The target is a bacterial DUF1232 domain-containing protein: MSNIIIYQNKYNESKFWKKLYKVVKFTSIGLIEKALVLYYAAKDEATPKWAKSVIFGALGYFVFPLDAIPDIIPVAGYTDDISVLAAALATVIVYIKDEHKQKARAKVENILK

The starting binder is an antibody Fv, numbered sequentially along each chain: VH: EVQLVQSGAEVKKPGASVKVSCKASGYTFTDHSSHWVRQAPGQGLEWIGGIYIKVDLTFYRRKFQGRVTMTADTSTSTVYMELSSLRSEDTAVYYCARGGKDAPMTLDYWGQGTLVTVSS VL: DVQVTQSPSSLSASVGDRVTITCRSSQSLLHINGKNALSWYLHKPGKAPQLLIYEASNRASGVPDRFSGSGSGTDFTLTISSLQPEDFATYYCQQGVILLFTFGQGTKVEIK

Here is the predicted structure of the unmutated complex.
């Protein structure tokens, strides 16, 4: 998980939304929802800095490169069997609230209108 | 008061499948991950996989990928592990275990174990 | 994969003895949350494993204070200050730093 942090500098909120809207009709709703749960957890003040670093690393990996399929870059210590977003969610699970999940679901529904 | 109660012993032939259940009580089932760990005769403990219900995620050790499926039924607070294409080396006691809520890298409570015997 | 190796594989001891078991990891177990992802378990045949120590040094609820854990990074120690008859068992360390949990090979503590 520590290696994902190198992707923090690839994250920016504008790129996140651009990537999300770009892939929404070509990828599973589950992936979109997981990315959004992480996004809302990262904006929560209660989420500690180390957890935000993990989240922004995962979201940076998700957006980079903007033009490519997000599953290309391996995370050290993980195989292709574990997605970067899934690993991040499990790592920061203590800080995931029902509020974050509810906001993610609502946003997914809004995007798909 | 935390309890993890597993289904009974099973005897299977090579090539068959087995599904072991683990019923949880005494805690909020969805607040904790659930894991399966086995011990073959004369061997140590071996982690098989974990299910993180709160975020709808499941992870398996690579050697079991493709042969194991873990599922959960939140209405009955029960987790299941199904292992297919059984071999004699799958003979083991299979334990379910709960991940800590605030220490998710730890297995804080364990079921009684289920002996699965694979023999011809 | 992160490997954890225990030493010794077995030992013989008497009631009242001080027992020390070590666990060495192939990689640092210091998790990004600042805690060491290392747990110790007691296991007797026919019984469920029992958590003794979590996060390297925290005793689990109900575990007697004769059990203590120490260490950081790659080197960890379980100490039993005065061995009791119920402590004859196999002890396992377990790492969780990369979500794919790994157990040590076990240390069998036998009556002398």
């Amino acid at each position: 998980m520590s290696n994902i942090i190198i992707y923090q500098n690839k994250y920016n909120e504008s790129k996140f939304w651009k990537k999300l809207y770009k892939v929404v009709k070509f990828t599973s709703i589950g992936l979109i929802e997981k990315a959004l749960v992480l996004y809302y957890a990262a904006k929560d003040e209660a989420t500690p800095k180390w957890a935000k670093s993990v989240i922004f690393g995962a979201l940076g990996y998700f957006v980079f490169p903007l033009d490519a399929i997000p599953d290309i870059i391996p995370v050290a210590g993980y195989t292709d069997d574990i997605s970067v977003l899934a690993a991040a969610l499990a790592t920061v699970i203590v800080y995931i609230k029902d509020e974050h999940k509810q906001k993610a679901r609502a946003k997914v529904e809004n995007i798909l209108k | 008061e935390v309890q993890l109660v597993q289904s009974g012993a099973e005897v299977k032939k090579p090539g068959a499948s087995v599904k072991v259940s683990c019923k949880a009580s005494g805690y909020t089932f969805t607040d904790h991950s659930s894991h399966w760990v086995r011990q073959a005769p004369g061997q140590g403990l071996e982690w098989i996989g974990g299910i993180y219900i709160k975020v709808d995620l499941t992870f398996y050790r690579r050697k079991f990928q493709g042969r194991v499926t873990m599922t959960a039924d939140t209405s009955t607070s029960t987790v299941y592990m199904e292992l297919s294409s059984l071999r004699s080396e799958d003979t083991a006691v299979y334990y379910c275990a709960r991940g800590g809520k605030d220490a998710p890298m730890t297995l804080d409570y364990w079921g009684q174990g289920t002996l699965v015997t694979v023999s011809s | 994969d992160v490997q954890v190796t225990q030493s010794p594989s077995s030992l013989s001891a008497s009631v009242g003895d001080r027992v020390t078991i070590t666990c060495r990891s192939s990689q640092s177990l210091l998790h990004i949350n600042g805690k060491n992802a290392l747990s110790w378990y007691l296991h007797k045949p026919g019984k469920a494993p029992q958590l003794l120590i979590y996060e390297a040094s925290n005793r689990a609820s109900g575990v007697p204070d004769r059990f203590s854990g120490s260490g950081s990074g790659t080197d960890f120690t379980l100490t039993i200050s005065s061995l009791q008859p119920e402590d004859f068992a196999t002890y396992y360390c377990q790492q969780g730093v990369i979500l794919l949990f790994t157990f040590g090979q076990g240390t069998k503590v036998e009556i002398k």

All structures and outcomes here are computed predictions, untested by experiment.

Problem: What happens when F59W enlarges an aromatic side chain in CDR-H2 of VH?

Solution: The result is a large predicted loss, so the starting design remains the baseline. VH F59 rests against target I82, A86 and A90, whereas the tryptophan variant cannot be placed reliably on the target. Two alanines a helical turn apart offer a shallow nonpolar surface, and the double ring may be too bulky to lie against it.

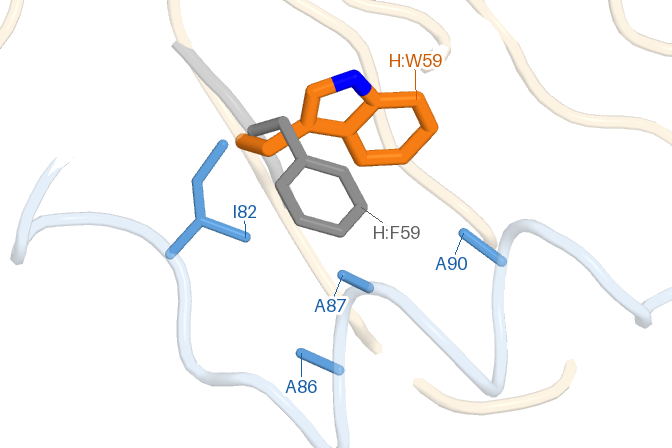
VH F59W overlaid on the earlier pose near target I82, A86, A87 and A90, with the old side chain gray, the new one orange and target residues blue. Only one of the repeated predictions is pictured each time, with dashes for its possible hydrogen bonds; the text follows the consensus of the predictions, so the two can differ.

Problem: How does VH F59D, which puts a short acidic side chain at the same position, compare?

Solution: It is predicted to be severely damaging. No dependable complex emerges to replace the one in which the ring covers target I82, A86 and A90. Burying a carboxylate is costly, and these hydrocarbon side chains offer no hydrogen bonds in return, which probably explains the loss.

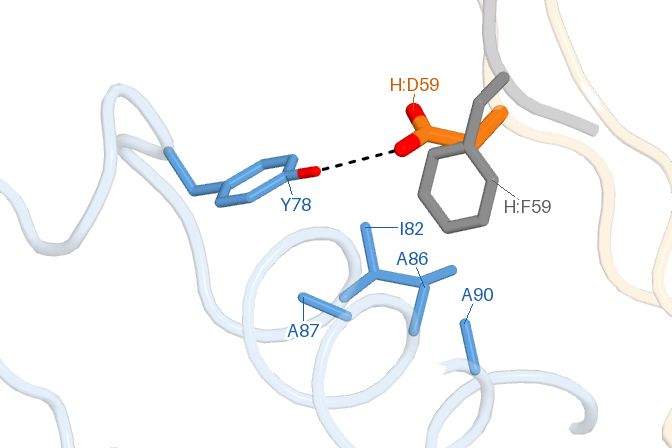
VH F59D beside target Y78, I82, A86, A87 and A90.

Problem: What does a flexible, nonpolar side chain do there, in VH F59M?

Solution: This variant is far less likely to bind, by the model, and its position on the target is uncertain. Hydrophobicity alone seems insufficient for the patch around target A86 and A90. The flat, rigid shape of phenylalanine probably matters too.

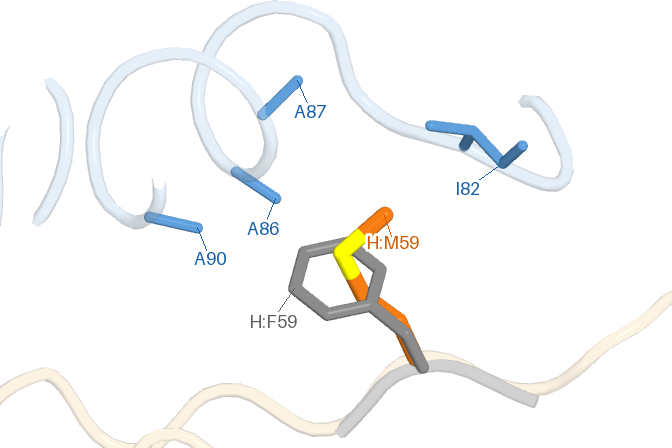
VH F59M with target I82, A86, A87 and A90.

Problem: What follows from pairing VH K54V in CDR-H2 with VL I32F in CDR-L1?

Solution: The pair underperforms badly in silico. In the baseline, VH K54 lies against target I93 and I96 and hydrogen-bonds to their backbone, while its own backbone bonds to target K101. VL I32 touches target I5, W50 and V54. The variant has no trustworthy pose. Valine cannot make side-chain hydrogen bonds and phenylalanine may crowd its site, but this step cannot separate the effects.

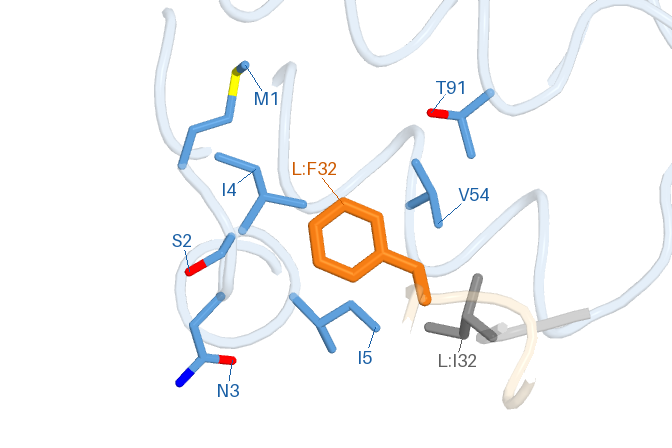
VL I32F near target M1 to I5, V54 and T91.

Problem: How does the design respond to VL H31Y/I32L, two neighboring substitutions in CDR-L1?

Solution: They are predicted to be tolerated, with no clear change, and the baseline stays. The binder shifts its pose. Where VL H31 touches target W50, the tyrosine contacts and hydrogen-bonds to target Y78 and T91, and also bonds to the backbone of A87. VL L32 meets target I4, V54, Y78, A87 and A88. VH gains contacts with target A90 and V94, but VH F59 leaves target A86 and A90, and VH L57 leaves target L89. The gains and losses appear to cancel.

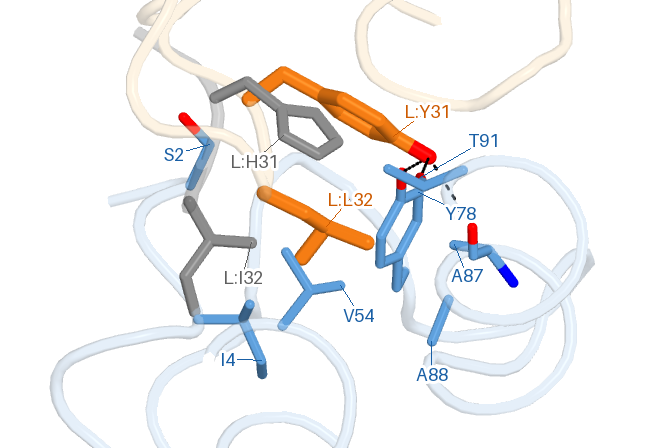
VL H31Y/I32L, with the old binder overlaid on the new pose, near target I4, V54, Y78, A87 and T91.

Problem: What is the effect of VH S34M, which exchanges a small polar residue in CDR-H1 for a longer nonpolar one?

Solution: It brings a predicted gain and becomes the baseline. Neither residue is in sustained contact with the target. Elsewhere, VH Y52 picks up target A90, while VH V55 loses target I96 and VH P104 loses target I93. These contacts do not explain the gain, though methionine might support the loops by filling space within VH.

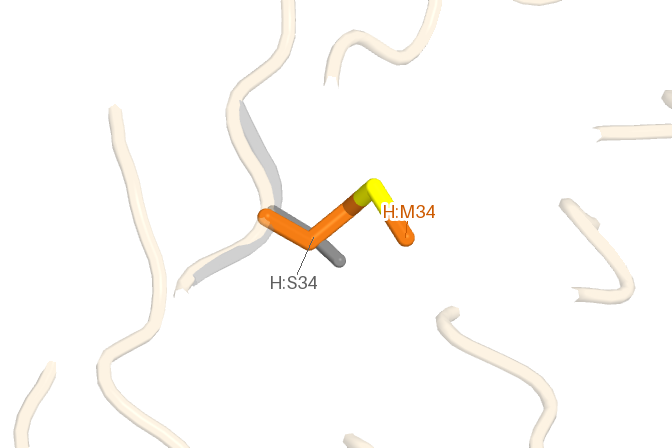
VH S34M, with no target residue close enough to be drawn.

Problem: With VH M34 in place, how does VL I32P fare?

Solution: It outperforms the baseline in silico and is carried forward. Proline keeps the isoleucine's contacts with target I5, W50 and V54. The pose moves, so that VH F59 trades target I82 for A87 and VL L100 also leaves target I82. Proline provides a nonpolar surface while restricting the backbone, so it may hold CDR-L1 in a suitable shape.

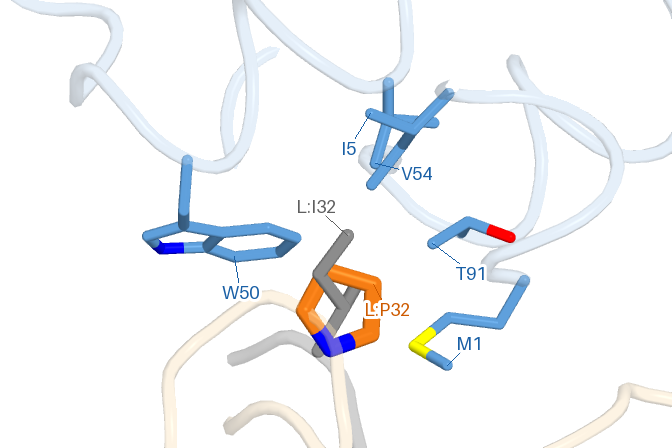
VL I32P among target M1, I5, W50, V54 and T91.

Problem: What comes of adding a hydroxyl to the CDR-H2 phenylalanine through VH F59Y?

Solution: A large predicted loss follows. Phenylalanine covers target A86, A87 and A90, but tyrosine only grazes target S83, and VH L57 comes away from target L89. The alanine side chains cannot satisfy a hydroxyl, so its polarity or extra length probably pushes the ring off the patch.

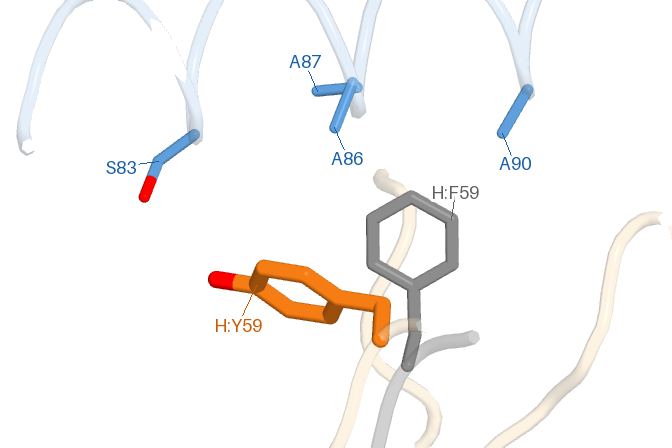
VH F59Y alongside target S83, A86, A87 and A90.

Problem: How do VH L57N in CDR-H2 and VL L99R in CDR-L3 behave together?

Solution: By the model, they make the binder much less likely to bind. VH L57 normally contacts target K34, A86 and L89, and VL L99 sits on target A87 and A90. With both replaced, no convincing arrangement is found. A long, charged arginine seems poorly suited to two alanines, although the asparagine may contribute as well.

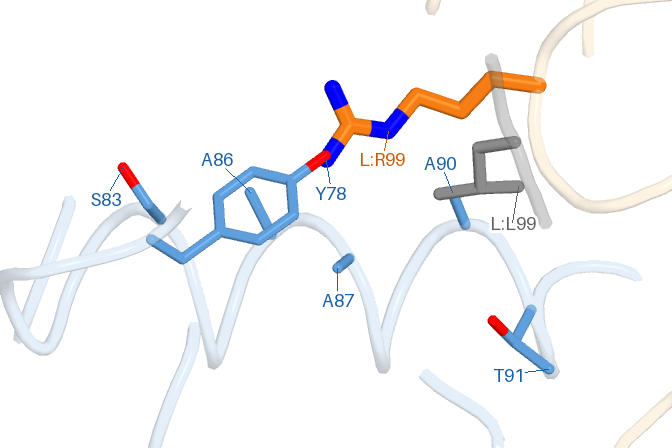
VL L99R near target Y78, S83, A86, A87, A90 and T91.

Problem: What does VL P32S, which places a small polar residue in CDR-L1, do on its own?

Solution: This substitution is predicted to be highly damaging. Proline nestles against target I5, W50 and V54, while the serine variant has no well-defined binding position. Serine gives up both nonpolar surface and backbone restraint. Since isoleucine also supports a complex here, the lost nonpolar contact is probably part of the cause.

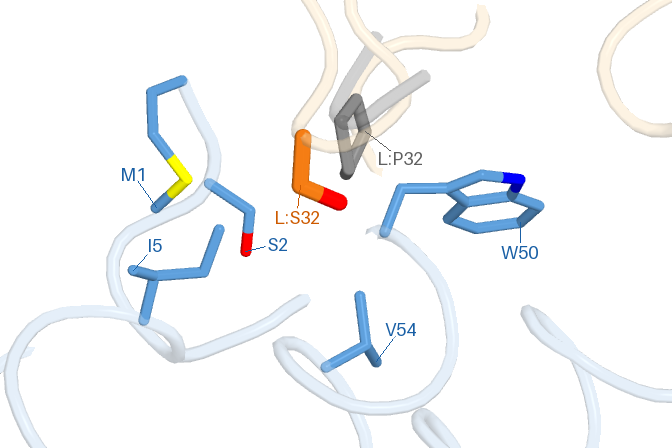
VL P32S beside target M1, S2, I5, W50 and V54.

Problem: What if the serine comes with an acidic neighbor, in VL P32S/N33D?

Solution: The predicted loss against the baseline is again large. VL P32 and N33 both lean on target W50, and the double variant cannot be positioned with confidence. Serine alone is enough to produce such a result, so this step says little about the aspartate.

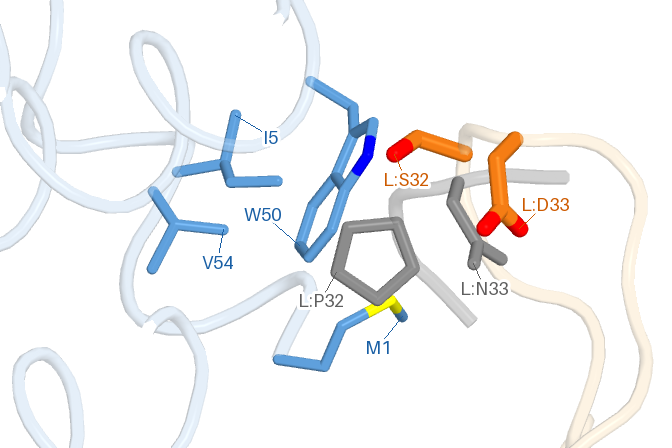
VL P32S/N33D overlaid on the earlier pose, with target M1, I5, W50 and V54.

Problem: How does one acidic substitution in each chain, VH L57D/VL P32E, affect the design?

Solution: It falls far behind the baseline in silico and yields no reliable complex. One carboxylate would face target A86 and L89, and the other target I5, W50 and V54. Target K34 could in principle pair with the aspartate, but the cost of putting charges on mostly nonpolar surfaces probably dominates. Each substitution's share is unknown.

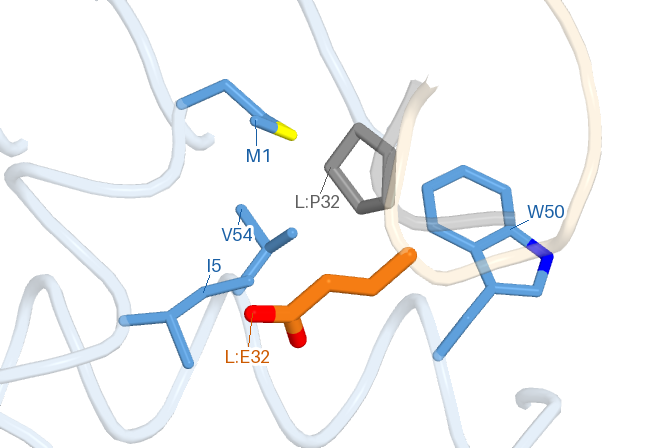
VL P32E overlaid on the earlier pose near target M1, I5, W50 and V54.

Problem: What happens when VH F59Y is combined with VL V97A in CDR-L3?

Solution: The combination is predicted to be damaging. Tyrosine leaves target A86, A87 and A90 for Y78, and VH L57 again loses target L89. VL V97 has no lasting target contact, and its replacement merely brushes target M1. New contacts form from the VH D56 backbone to target K34, from VL H31 to target T91 and from VL L99 to target A86. These may be why the loss is smaller than with tyrosine alone.

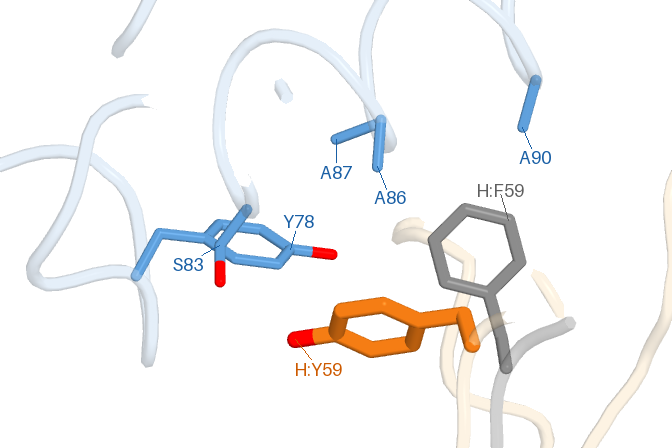
VH F59Y with target Y78, S83, A86, A87 and A90.

Problem: What results from VH L57A/VL I98T, which shortens one side chain in CDR-H2 and makes another in CDR-L3 more polar?

Solution: The pair is predicted to be advantageous, and both substitutions join the baseline. Of the leucine's partners, target K34, A86 and L89, alanine keeps only A86. However, the VH D56 backbone now hydrogen-bonds to target K34, and VH V55 gains contact with target L89 and I93. VH K54 loses its bond to the target I93 backbone, and VL P32 retains only target W50. The smaller residue may let CDR-H2 settle differently. VL position 98 has no steady target contact before or after, but it could act indirectly, so neither substitution earns sole credit.

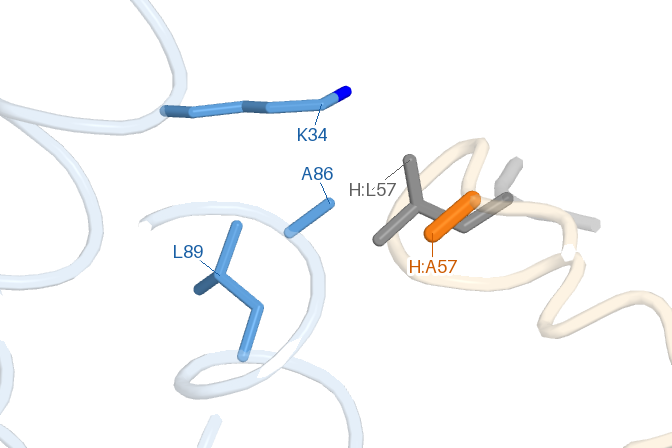
VH L57A next to target K34, A86 and L89.

Problem: How does this baseline respond to VL H31D/P32S in CDR-L1?

Solution: Binding becomes far less likely, by the model. VL H31 and P32 both present rings to target W50, and without them the binder finds no dependable placement. Small polar side chains probably cover the tryptophan poorly. Because serine is already damaging in an earlier step, the aspartate's role remains unresolved.

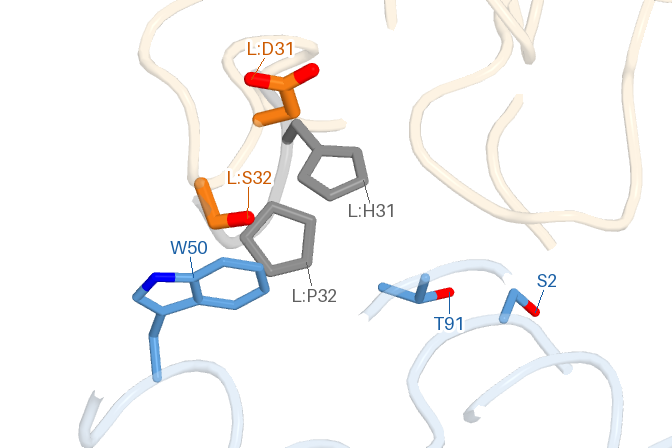
VL H31D/P32S near target S2, W50 and T91.

Problem: What is the outcome of VH A57L/VL N33I, which returns leucine to CDR-H2 and makes CDR-L1 more hydrophobic?

Solution: It underperforms by a wide margin in silico. The local partners are unchanged, with VH position 57 on target A86 and VL position 33 on target W50, yet the pose shifts. VH K54 regains its bond to the target I93 backbone and VL P32 regains target I5. Meanwhile, VH D56 loses its bond to target K34, and VH P104 in CDR-H3 leaves target I93 and V94. Those losses may outweigh the gains, and either substitution could be responsible.

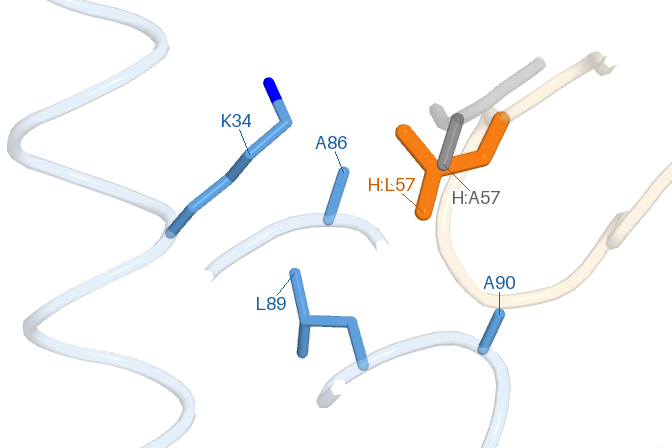
VH A57L beside target K34, A86, L89 and A90.

The best design overall carries VH S34M/L57A and VL I32P/I98T. It has a confidently modelled interface and shows a large predicted gain over the start.

Its sequence is: VH: EVQLVQSGAEVKKPGASVKVSCKASGYTFTDHSMHWVRQAPGQGLEWIGGIYIKVDATFYRRKFQGRVTMTADTSTSTVYMELSSLRSEDTAVYYCARGGKDAPMTLDYWGQGTLVTVSS VL: DVQVTQSPSSLSASVGDRVTITCRSSQSLLHPNGKNALSWYLHKPGKAPQLLIYEASNRASGVPDRFSGSGSGTDFTLTISSLQPEDFATYYCQQGVTLLFTFGQGTKVEIK

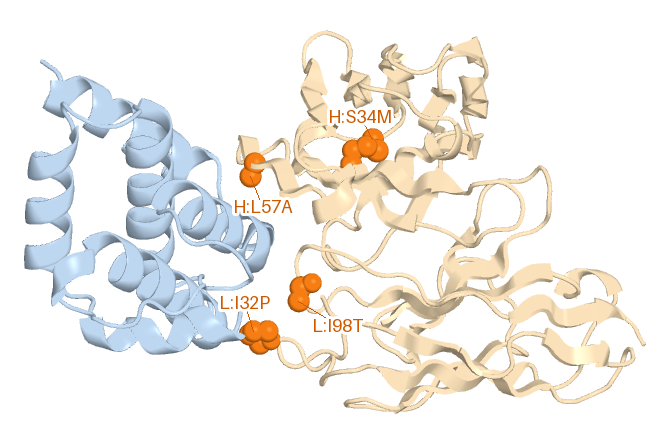
The whole final complex, with the target pale blue, the binder pale orange and side chains that differ from the start as orange spheres.

The predictions favor a binder that lays closely fitting nonpolar side chains along the target's helical face at A86, A87, A90, I93 and V94. The clearest preference is phenylalanine at VH 59, which shares the alanine patch with VL L99. VH Y52, V55 and P104 extend that coverage, while VH K54 and the CDR-H2 backbone supply hydrogen bonds to target I96, K101 and K34. At target W50, contacted by VL H31, P32 and N33, the favored residue at VL 32 is the compact, rigid proline. Methionine is preferred at VH 34, away from the interface, and alanine at VH 57 is favored together with threonine at VL 98.

The predictions argue against a larger, more flexible or more polar side chain at VH 59, and against serine at VL 32. They also discourage new charges facing either nonpolar patch, although most of that evidence comes from paired substitutions.